# Side-chain swaps in a nanobody against barstar

The target is barstar, the inhibitor of the RNase barnase, from Testudinibacter.

Target sequence: MEIVLNGDNISCETDFYNELCSQNPDFGFYFGRNLSALKDYIGLLDGYTIKWLNHNRSKNKLMGDYDKIINIFLDRNENILKKELGEHRIINLILC

Starting nanobody, numbered sequentially: EVQLVESGGGVVQPGGSLRLSCVASRIDVRNHLMAWYRQTPGNQRDWLATIFFEDRTAYADSVKGRFTVSRDNAKNTVYLQMNSLRPEDTALYYCRDIPRGYWGQGTLVTVSS

Predicted structure:
Amino acid sequence: MEIVLNGDNISCETDFYNELCSQNPDFGFYFGRNLSALKDYIGLLDGYTIKWLNHNRSKNKLMGDYDKIINIFLDRNENILKKELGEHRIINLILC
Amino acid sequence: EVQLVESGGGVVQPGGSLRLSCVASRIDVRNHLMAWYRQTPGNQRDWLATIFFEDRTAYADSVKGRFTVSRDNAKNTVYLQMNSLRPEDTALYYCRDIPRGYWGQGTLVTVSS
Repeated sequence: MEIVLNGDNISCETDFYNELCSQNPDFGFYFGRNLSALKDYIGLLDGYTIKWLNHNRSKNKLMGDYDKIINIFLDRNENILKKELGEHRIINLILC
Repeated sequence: EVQLVESGGGVVQPGGSLRLSCVASRIDVRNHLMAWYRQTPGNQRDWLATIFFEDRTAYADSVKGRFTVSRDNAKNTVYLQMNSLRPEDTALYYCRDIPRGYWGQGTLVTVSS
């Protein structure tokens, strides 16, 4: 399963959630579209490949929120490994 | 074809140190989740350590503080520095490219007096 995030379209935290939710309907209406909600919902992305195209443009515009978002993905992957949940659940985040 | 070649194993006394190397071909270790596992006879391979992009690392509790994973992007190589080795660290050590599922052939570490 693959999600493609267009970094040119991501200028703020809300844009990131819009890009993400447009490609995964399981987030749905009840997803709160903030960092705490992303952390709670991150498991829905288990086993996905996520290509973040032009991520440096997003990084420049998101500023500190970029690192917070990235760390939520990395924290999930670390947890998958430490709790032995299965490598097939690793989220393959590709920064292009 | 992606290949991972481990080296640096050997026989060492308890309390000793070894550095394992994993040389990769046809992938760029800079952008891949690379991990170290080990296996004793009759058991599953156990995860030990992973290096993520931007050099973020994670460790199993059994090796945290004793083992350090790192990489040299210029040499396309991932390392496992193993310190304060114990007899229970005796195992066959494997390098793994987690996203692609590749394994190396392993390098043997024996910790005995």

Structures and the effects of each swap are computed predictions, not measurements.

## Round 1: R to E at position 100

Q: Is this CDR3 swap predicted to be favourable or unfavourable for binding?

A: Unfavourable, in the prediction. Binder R100 has no stable target contact, yet reversing its charge leaves no reliable pose. The contacts do not say why. The starting design remains the template.

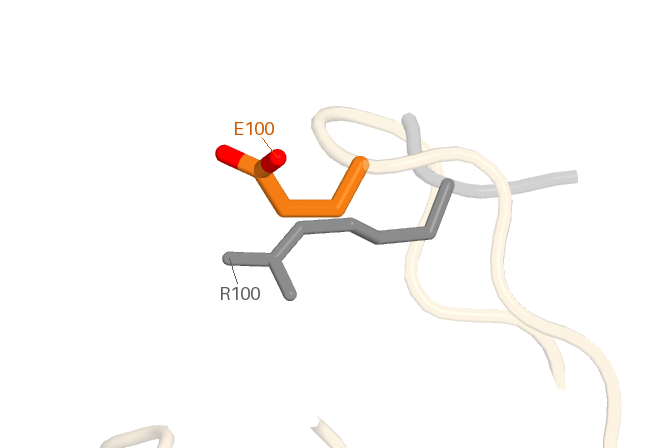
R to E at position 100, with no target residue near enough to draw; close-ups show old side chains gray, new ones orange and target residues blue. The close-ups each come from a single predicted structure, whose polar contacts are dashed; the text follows the consensus of the predictions, so the two can differ.

## Round 2: N to S at position 31

Q: What is the expected affinity change for this CDR1 variant?

A: A predicted increase. Neither side chain holds a lasting contact with barstar, so the gain is unexplained. S31 joins the template.

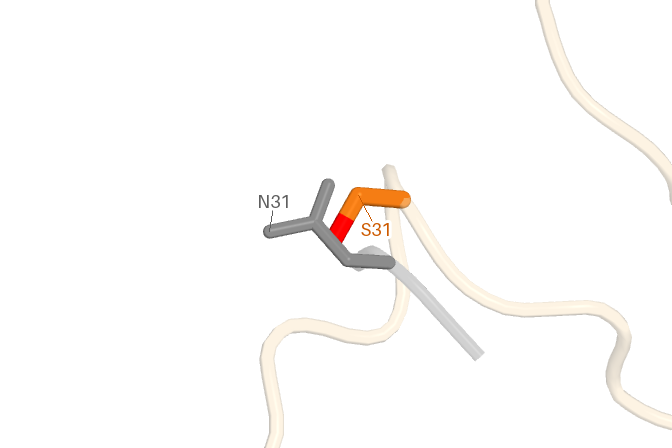
N to S at position 31, with no target residue within drawing range.

## Round 3: E to D at position 54, P to G at 99, R to D at 100

Q: Do these swaps reduce the binder's modelled affinity?

A: Yes, modelled affinity falls sharply. In the template, E54 grazes target K59 and P99 rests on target N92. The variant has no trustworthy pose. Glycine may loosen CDR3, but no swap can be singled out, and none is kept.

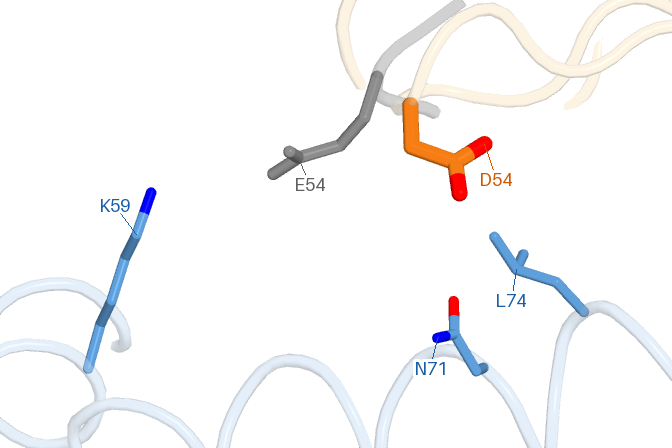
E to D at position 54, near target K59, N71 and L74.

## Round 4: H to Y at position 32, L to Q at 33, A to V at 58

Q: Do these swaps affect predicted binding?

A: They seem to: predicted binding improves greatly. Y32 lies against target I94, where histidine had no firm contact. L33 only brushed the target, whereas Q33's amide hydrogen-bonds to target N77 and the I91 backbone. V58 keeps alanine's contact with target E78 and adds K82.

Binder S31 now hydrogen-bonds to the backbone of target L95, although binder I98 loses its packing. Anchoring CDR1 along this target strand plausibly helps, but the credit cannot be divided. All three swaps enter the template.

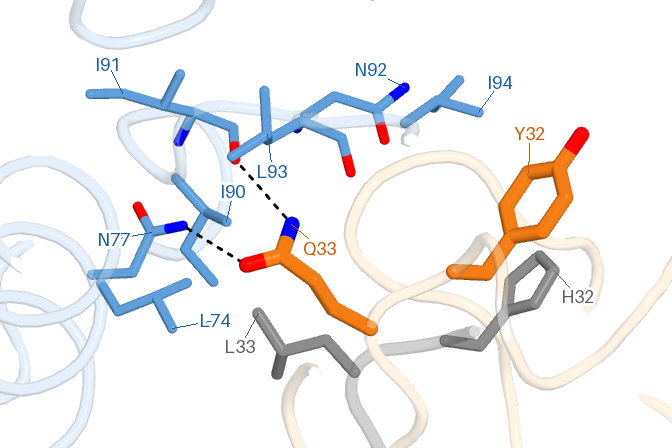
L to Q at position 33 and H to Y at 32, near target N77, I91 and I94.

## Round 5: E to M at position 54

Q: Does this CDR2 variant weaken or strengthen the modelled association?

A: It strengthens it in the model. Binder E54 gives up a salt bridge with target K59, and M54 settles against D67 and I70 on a target helix. A flexible, nonpolar side chain probably suits I70 and avoids placing a negative charge near D67. M54 is carried forward.

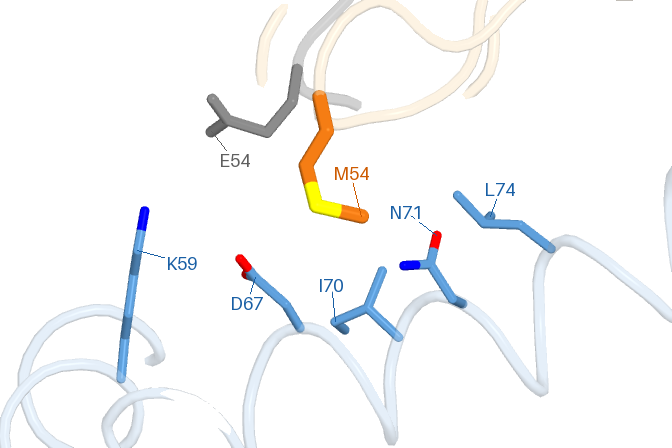
E to M at position 54, near target K59, D67 and I70.

## Round 6: S to I at position 31, F to I at 53, R to Q at 96

Q: Is this combination predicted to be favourable or unfavourable?

A: Strongly unfavourable, as computed. I31 loses serine's hydrogen bonds to target L95, and neutral Q96 cannot maintain arginine's salt bridge with target E87. I53 still meets the same target leucines, but binder Q33 loses its hydrogen bonds. Any of these changes could contribute. The template stands.

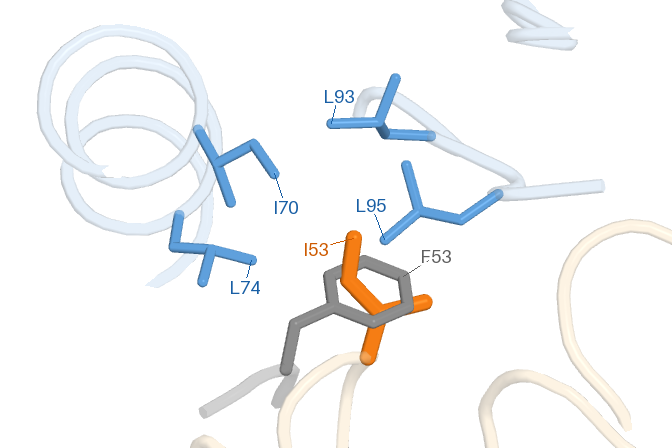
F to I at position 53, near target I70, L74, L93 and L95.

## Round 7: Y to F at position 32, F to Y at 53, R to F at 100

Q: What affinity change is expected from these aromatic swaps?

A: A large predicted decrease. F32 still touches target I94, and Y53 keeps its leucine contacts while adding a hydrogen bond to the target L93 backbone. F100 trades arginine's hydrogen bond to the target G47 backbone for packing on N92. These modest changes do not account for the drop. Nothing is kept.

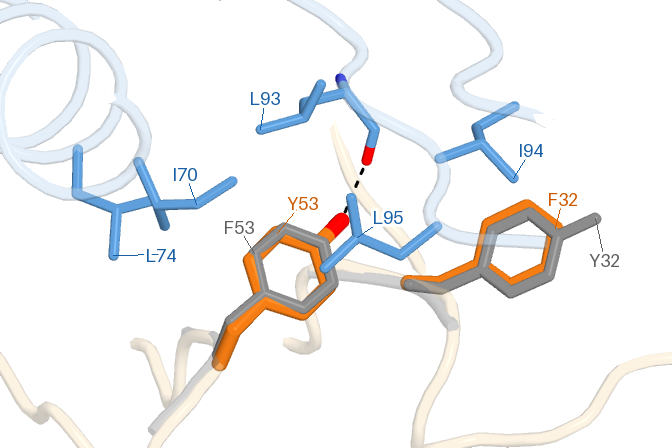
F to Y at position 53 and Y to F at 32, near target L74, L93, I94 and L95.

## Round 8: T to I at position 50, M to S at 54, V to R at 58

Q: Do these swaps lower predicted affinity?

A: Yes, predicted affinity drops steeply. I50 stays on target L81, but little S54 gives up target D67 and I70. R58 forms salt bridges with target D75 and E78, yet the pose shifts and CDR1 loses its hold on target I94 and L95. The new charge pairs apparently cannot compensate. The template is unchanged.

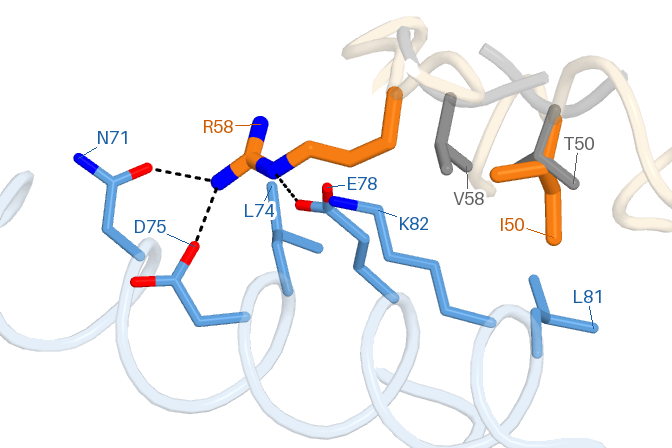
V to R at position 58 and T to I at 50, near target D75, E78 and L81.

## Round 9: Y to F at position 32

Q: Does removing this hydroxyl affect modelled binding?

A: It seems to: modelled binding weakens greatly. F32 only skims target I94, and its binder neighbours S31 and Q33 lose hydrogen bonds to target L95 and N77. The hydroxyl has no evident target partner, so it may help position the loop. This swap could also explain round 7. Y32 stays.

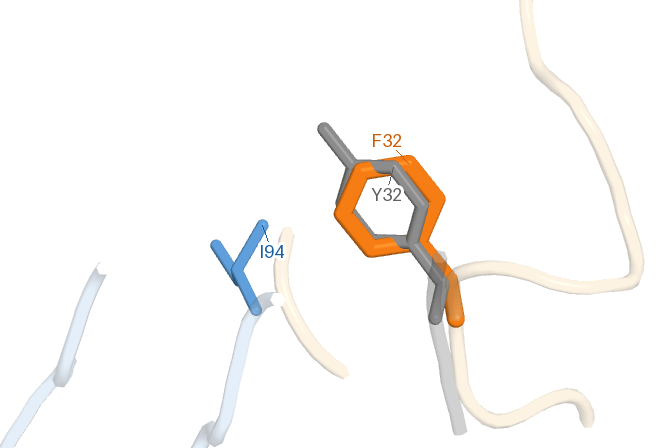
Y to F at position 32, beside target I94.

## Round 10: V to W at position 58

Q: Does tryptophan here weaken or strengthen the predicted association?

A: It weakens it greatly in the prediction. V58 sits on target E78 and K82, while W58 spreads over L74, E78 and L81. The contacts show no clear cause, though the ring may be too bulky against this helix. V58 stays.

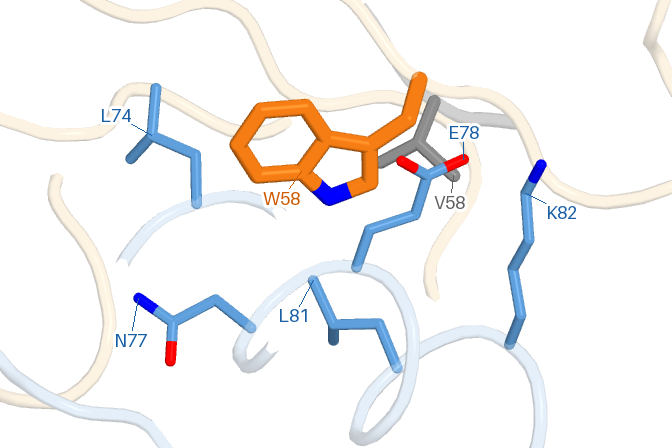
V to W at position 58, near target L74, E78, L81 and K82.

## Round 11: Q to E at position 33, T to R at 50, R to E at 100

Q: Are these charged swaps predicted to be favourable or unfavourable?

A: Very unfavourable, with no dependable pose predicted. Glutamate cannot donate hydrogen bonds to the target I91 and G47 backbone as Q33 and R100 presumably do, and R50 brings a charge where threonine meets nonpolar target L81. Each is a possible cause, and all are dropped.

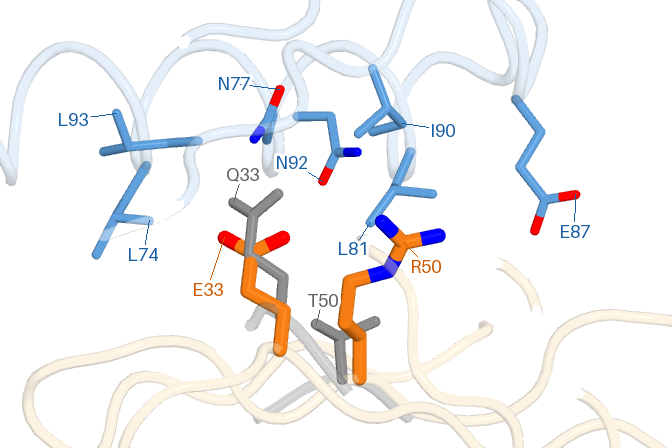
Q to E at position 33 and T to R at 50, near target N77, L81 and E87.

## Round 12: F to L at position 53

Q: What is the expected affinity change with leucine here?

A: A large computed decrease. Like phenylalanine, L53 touches target L74, L93 and L95, but the backbone hydrogen bond between binder S31 and target L95 disappears, as do some CDR3 contacts. The broad ring may seat the surrounding loops better. F53 stays.

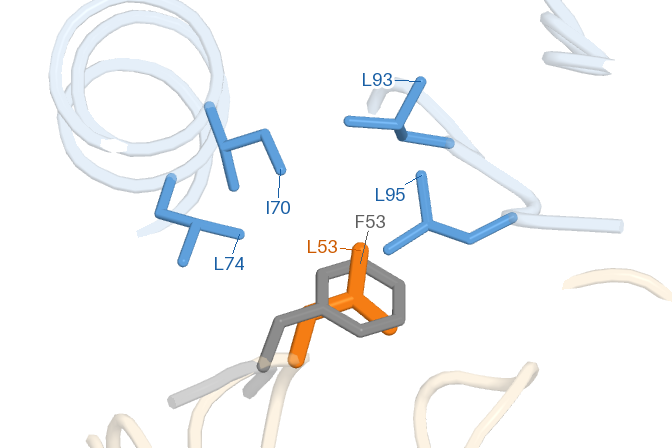
F to L at position 53, near target L74, L93 and L95.

## Round 13: S to N at position 31

Q: Does restoring asparagine reduce modelled affinity?

A: Yes, modelled affinity decreases, in agreement with round 2. N31 keeps the hydrogen bonds to target L95 and even adds packing there, so the contacts leave the loss unexplained. S31 stays.

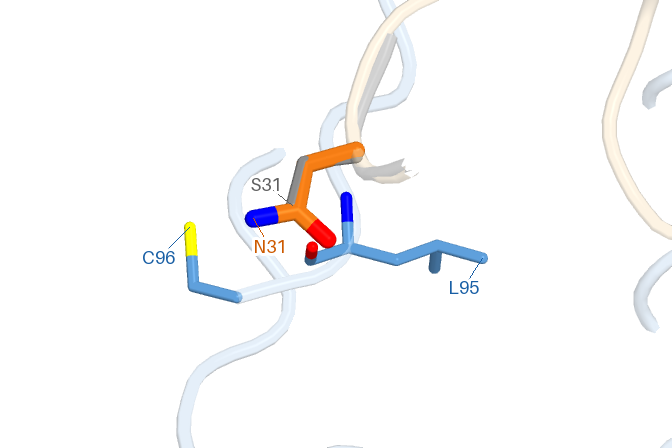
S to N at position 31, beside target L95 and C96.

## Round 14: F to T at position 52

Q: Does this CDR2 swap affect predicted binding?

A: It seems to: predicted binding weakens severely, and no convincing pose emerges. Binder F52 covers target L74, N77 and E78, a stretch of helix that threonine is probably too small to span. F52 stays.

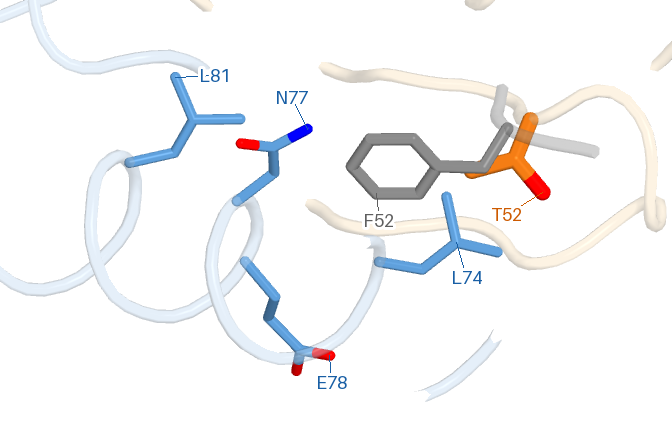
F to T at position 52, near target L74, N77, E78 and L81.

## Round 15: R to Y at position 100

Q: Does this variant weaken or strengthen the modelled association?

A: Neither, in the model. Y100 preserves the hydrogen bond to the target G47 backbone and adds contact with target N92. A positive charge therefore seems unnecessary here. With no clear gain, the template keeps R100.

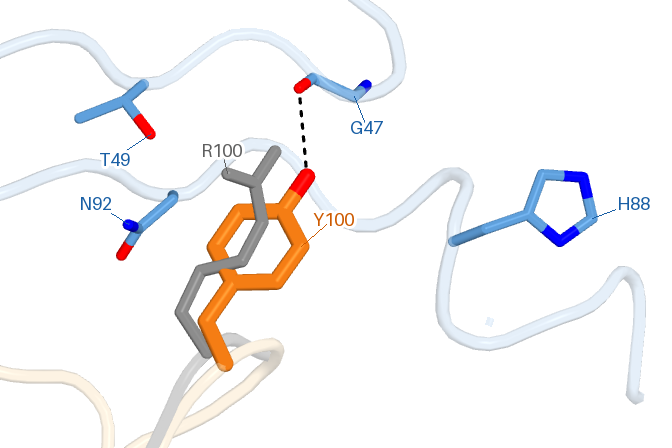
R to Y at position 100, near target G47 and N92.

## Round 16: F to Y at position 53, R to G at 56, V to I at 58

Q: Is this CDR2 combination predicted to be favourable or unfavourable?

A: Highly unfavourable, with no credible pose predicted. Glycine removes binder R56's salt bridges with target D75 and E78 and its hydrogen bond to N71. That is a likely cost, but Y53 brings a hydroxyl to the target's leucine patch and I58 adds bulk, so blame is uncertain. None is kept.

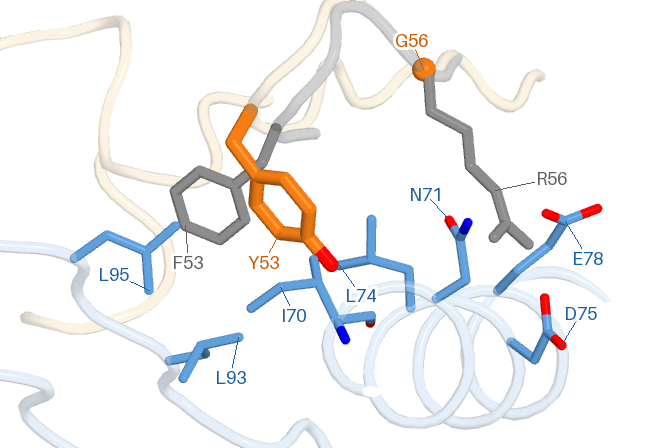
F to Y at position 53 and R to G at 56, laid onto the template's pose near target N71, L74, D75 and E78.

## Round 17: S to A at position 31

Q: What is the expected affinity change with alanine here?

A: A large predicted decrease. A31 scarcely reaches target L95, and even the backbone-to-backbone hydrogen bond goes. Serine's hydroxyl probably helps hold the main chain against the strand. S31 stays.

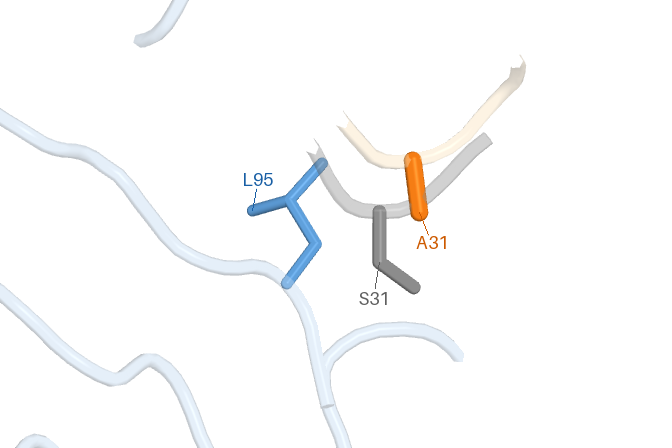
S to A at position 31, beside target L95.

## Round 18: F to I at position 53

Q: Does isoleucine alone reduce predicted affinity?

A: Yes, predicted affinity falls heavily. I53 keeps the target leucines and adds I70, but binder S31 loses its backbone pairing with target L95, as in round 12. Shape seems to matter beyond hydrophobicity. F53 stays.

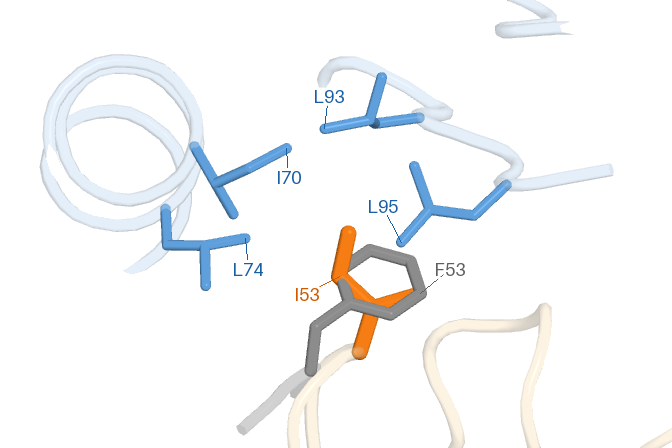
F to I at position 53, near target I70, L74, L93 and L95.

## Round 19: P to L at position 99

Q: Does this CDR3 swap affect modelled binding?

A: It seems to: modelled binding weakens greatly. P99 rests on target I90 and N92, whereas L99 reaches N92 and I94, and binder S31 loses its hydrogen bonds to target L95. Proline's compact, rigid ring may keep CDR3 from disturbing CDR1. P99 stays.

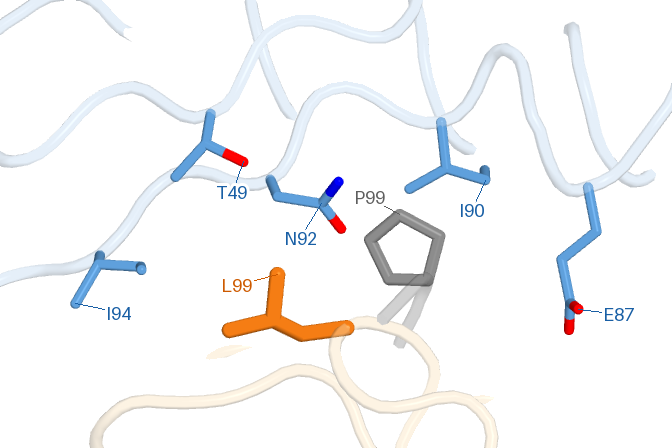
P to L at position 99, near target I90, N92 and I94.

## What barstar wants from a binder

The best design is the template from round 5, carrying S31, Y32, Q33, M54 and V58. Its interface is modelled with confidence, and it is predicted to bind far better than the start.

Final sequence: EVQLVESGGGVVQPGGSLRLSCVASRIDVRSYQMAWYRQTPGNQRDWLATIFFMDRTVYADSVKGRFTVSRDNAKNTVYLQMNSLRPEDTALYYCRDIPRGYWGQGTLVTVSS

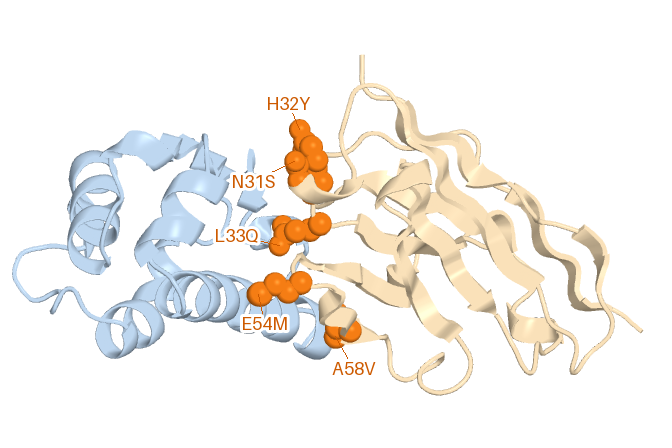
The final complex, with the target pale blue, the binder pale orange and side chains that differ from the start as orange spheres.

Along the target strand, the predictions favor a small hydroxyl side chain at binder position 31, bonded to target L95, and tyrosine at 32, against I94. Binder Q33 supplies an amide for target N77 and I91, though it is never tested alone.

On the target's helical face and adjoining leucines, they favor phenylalanine at binder positions 52 and 53, methionine over glutamate at 54, and valine over tryptophan at 58. Binder R56 pairs with target D75 and E78, and R96 with E87, although neither is tested separately. In CDR3, proline is preferred at 99, while 100 accepts arginine or tyrosine.

The predictions argue against shrinking the CDR2 rings, removing the hydroxyls at 31 and 32, or placing an acid at 100. Extra contacts alone are a poor guide: several variants gain some while loosening the hydrogen bonds between binder S31 and target L95, and are predicted to bind much more weakly.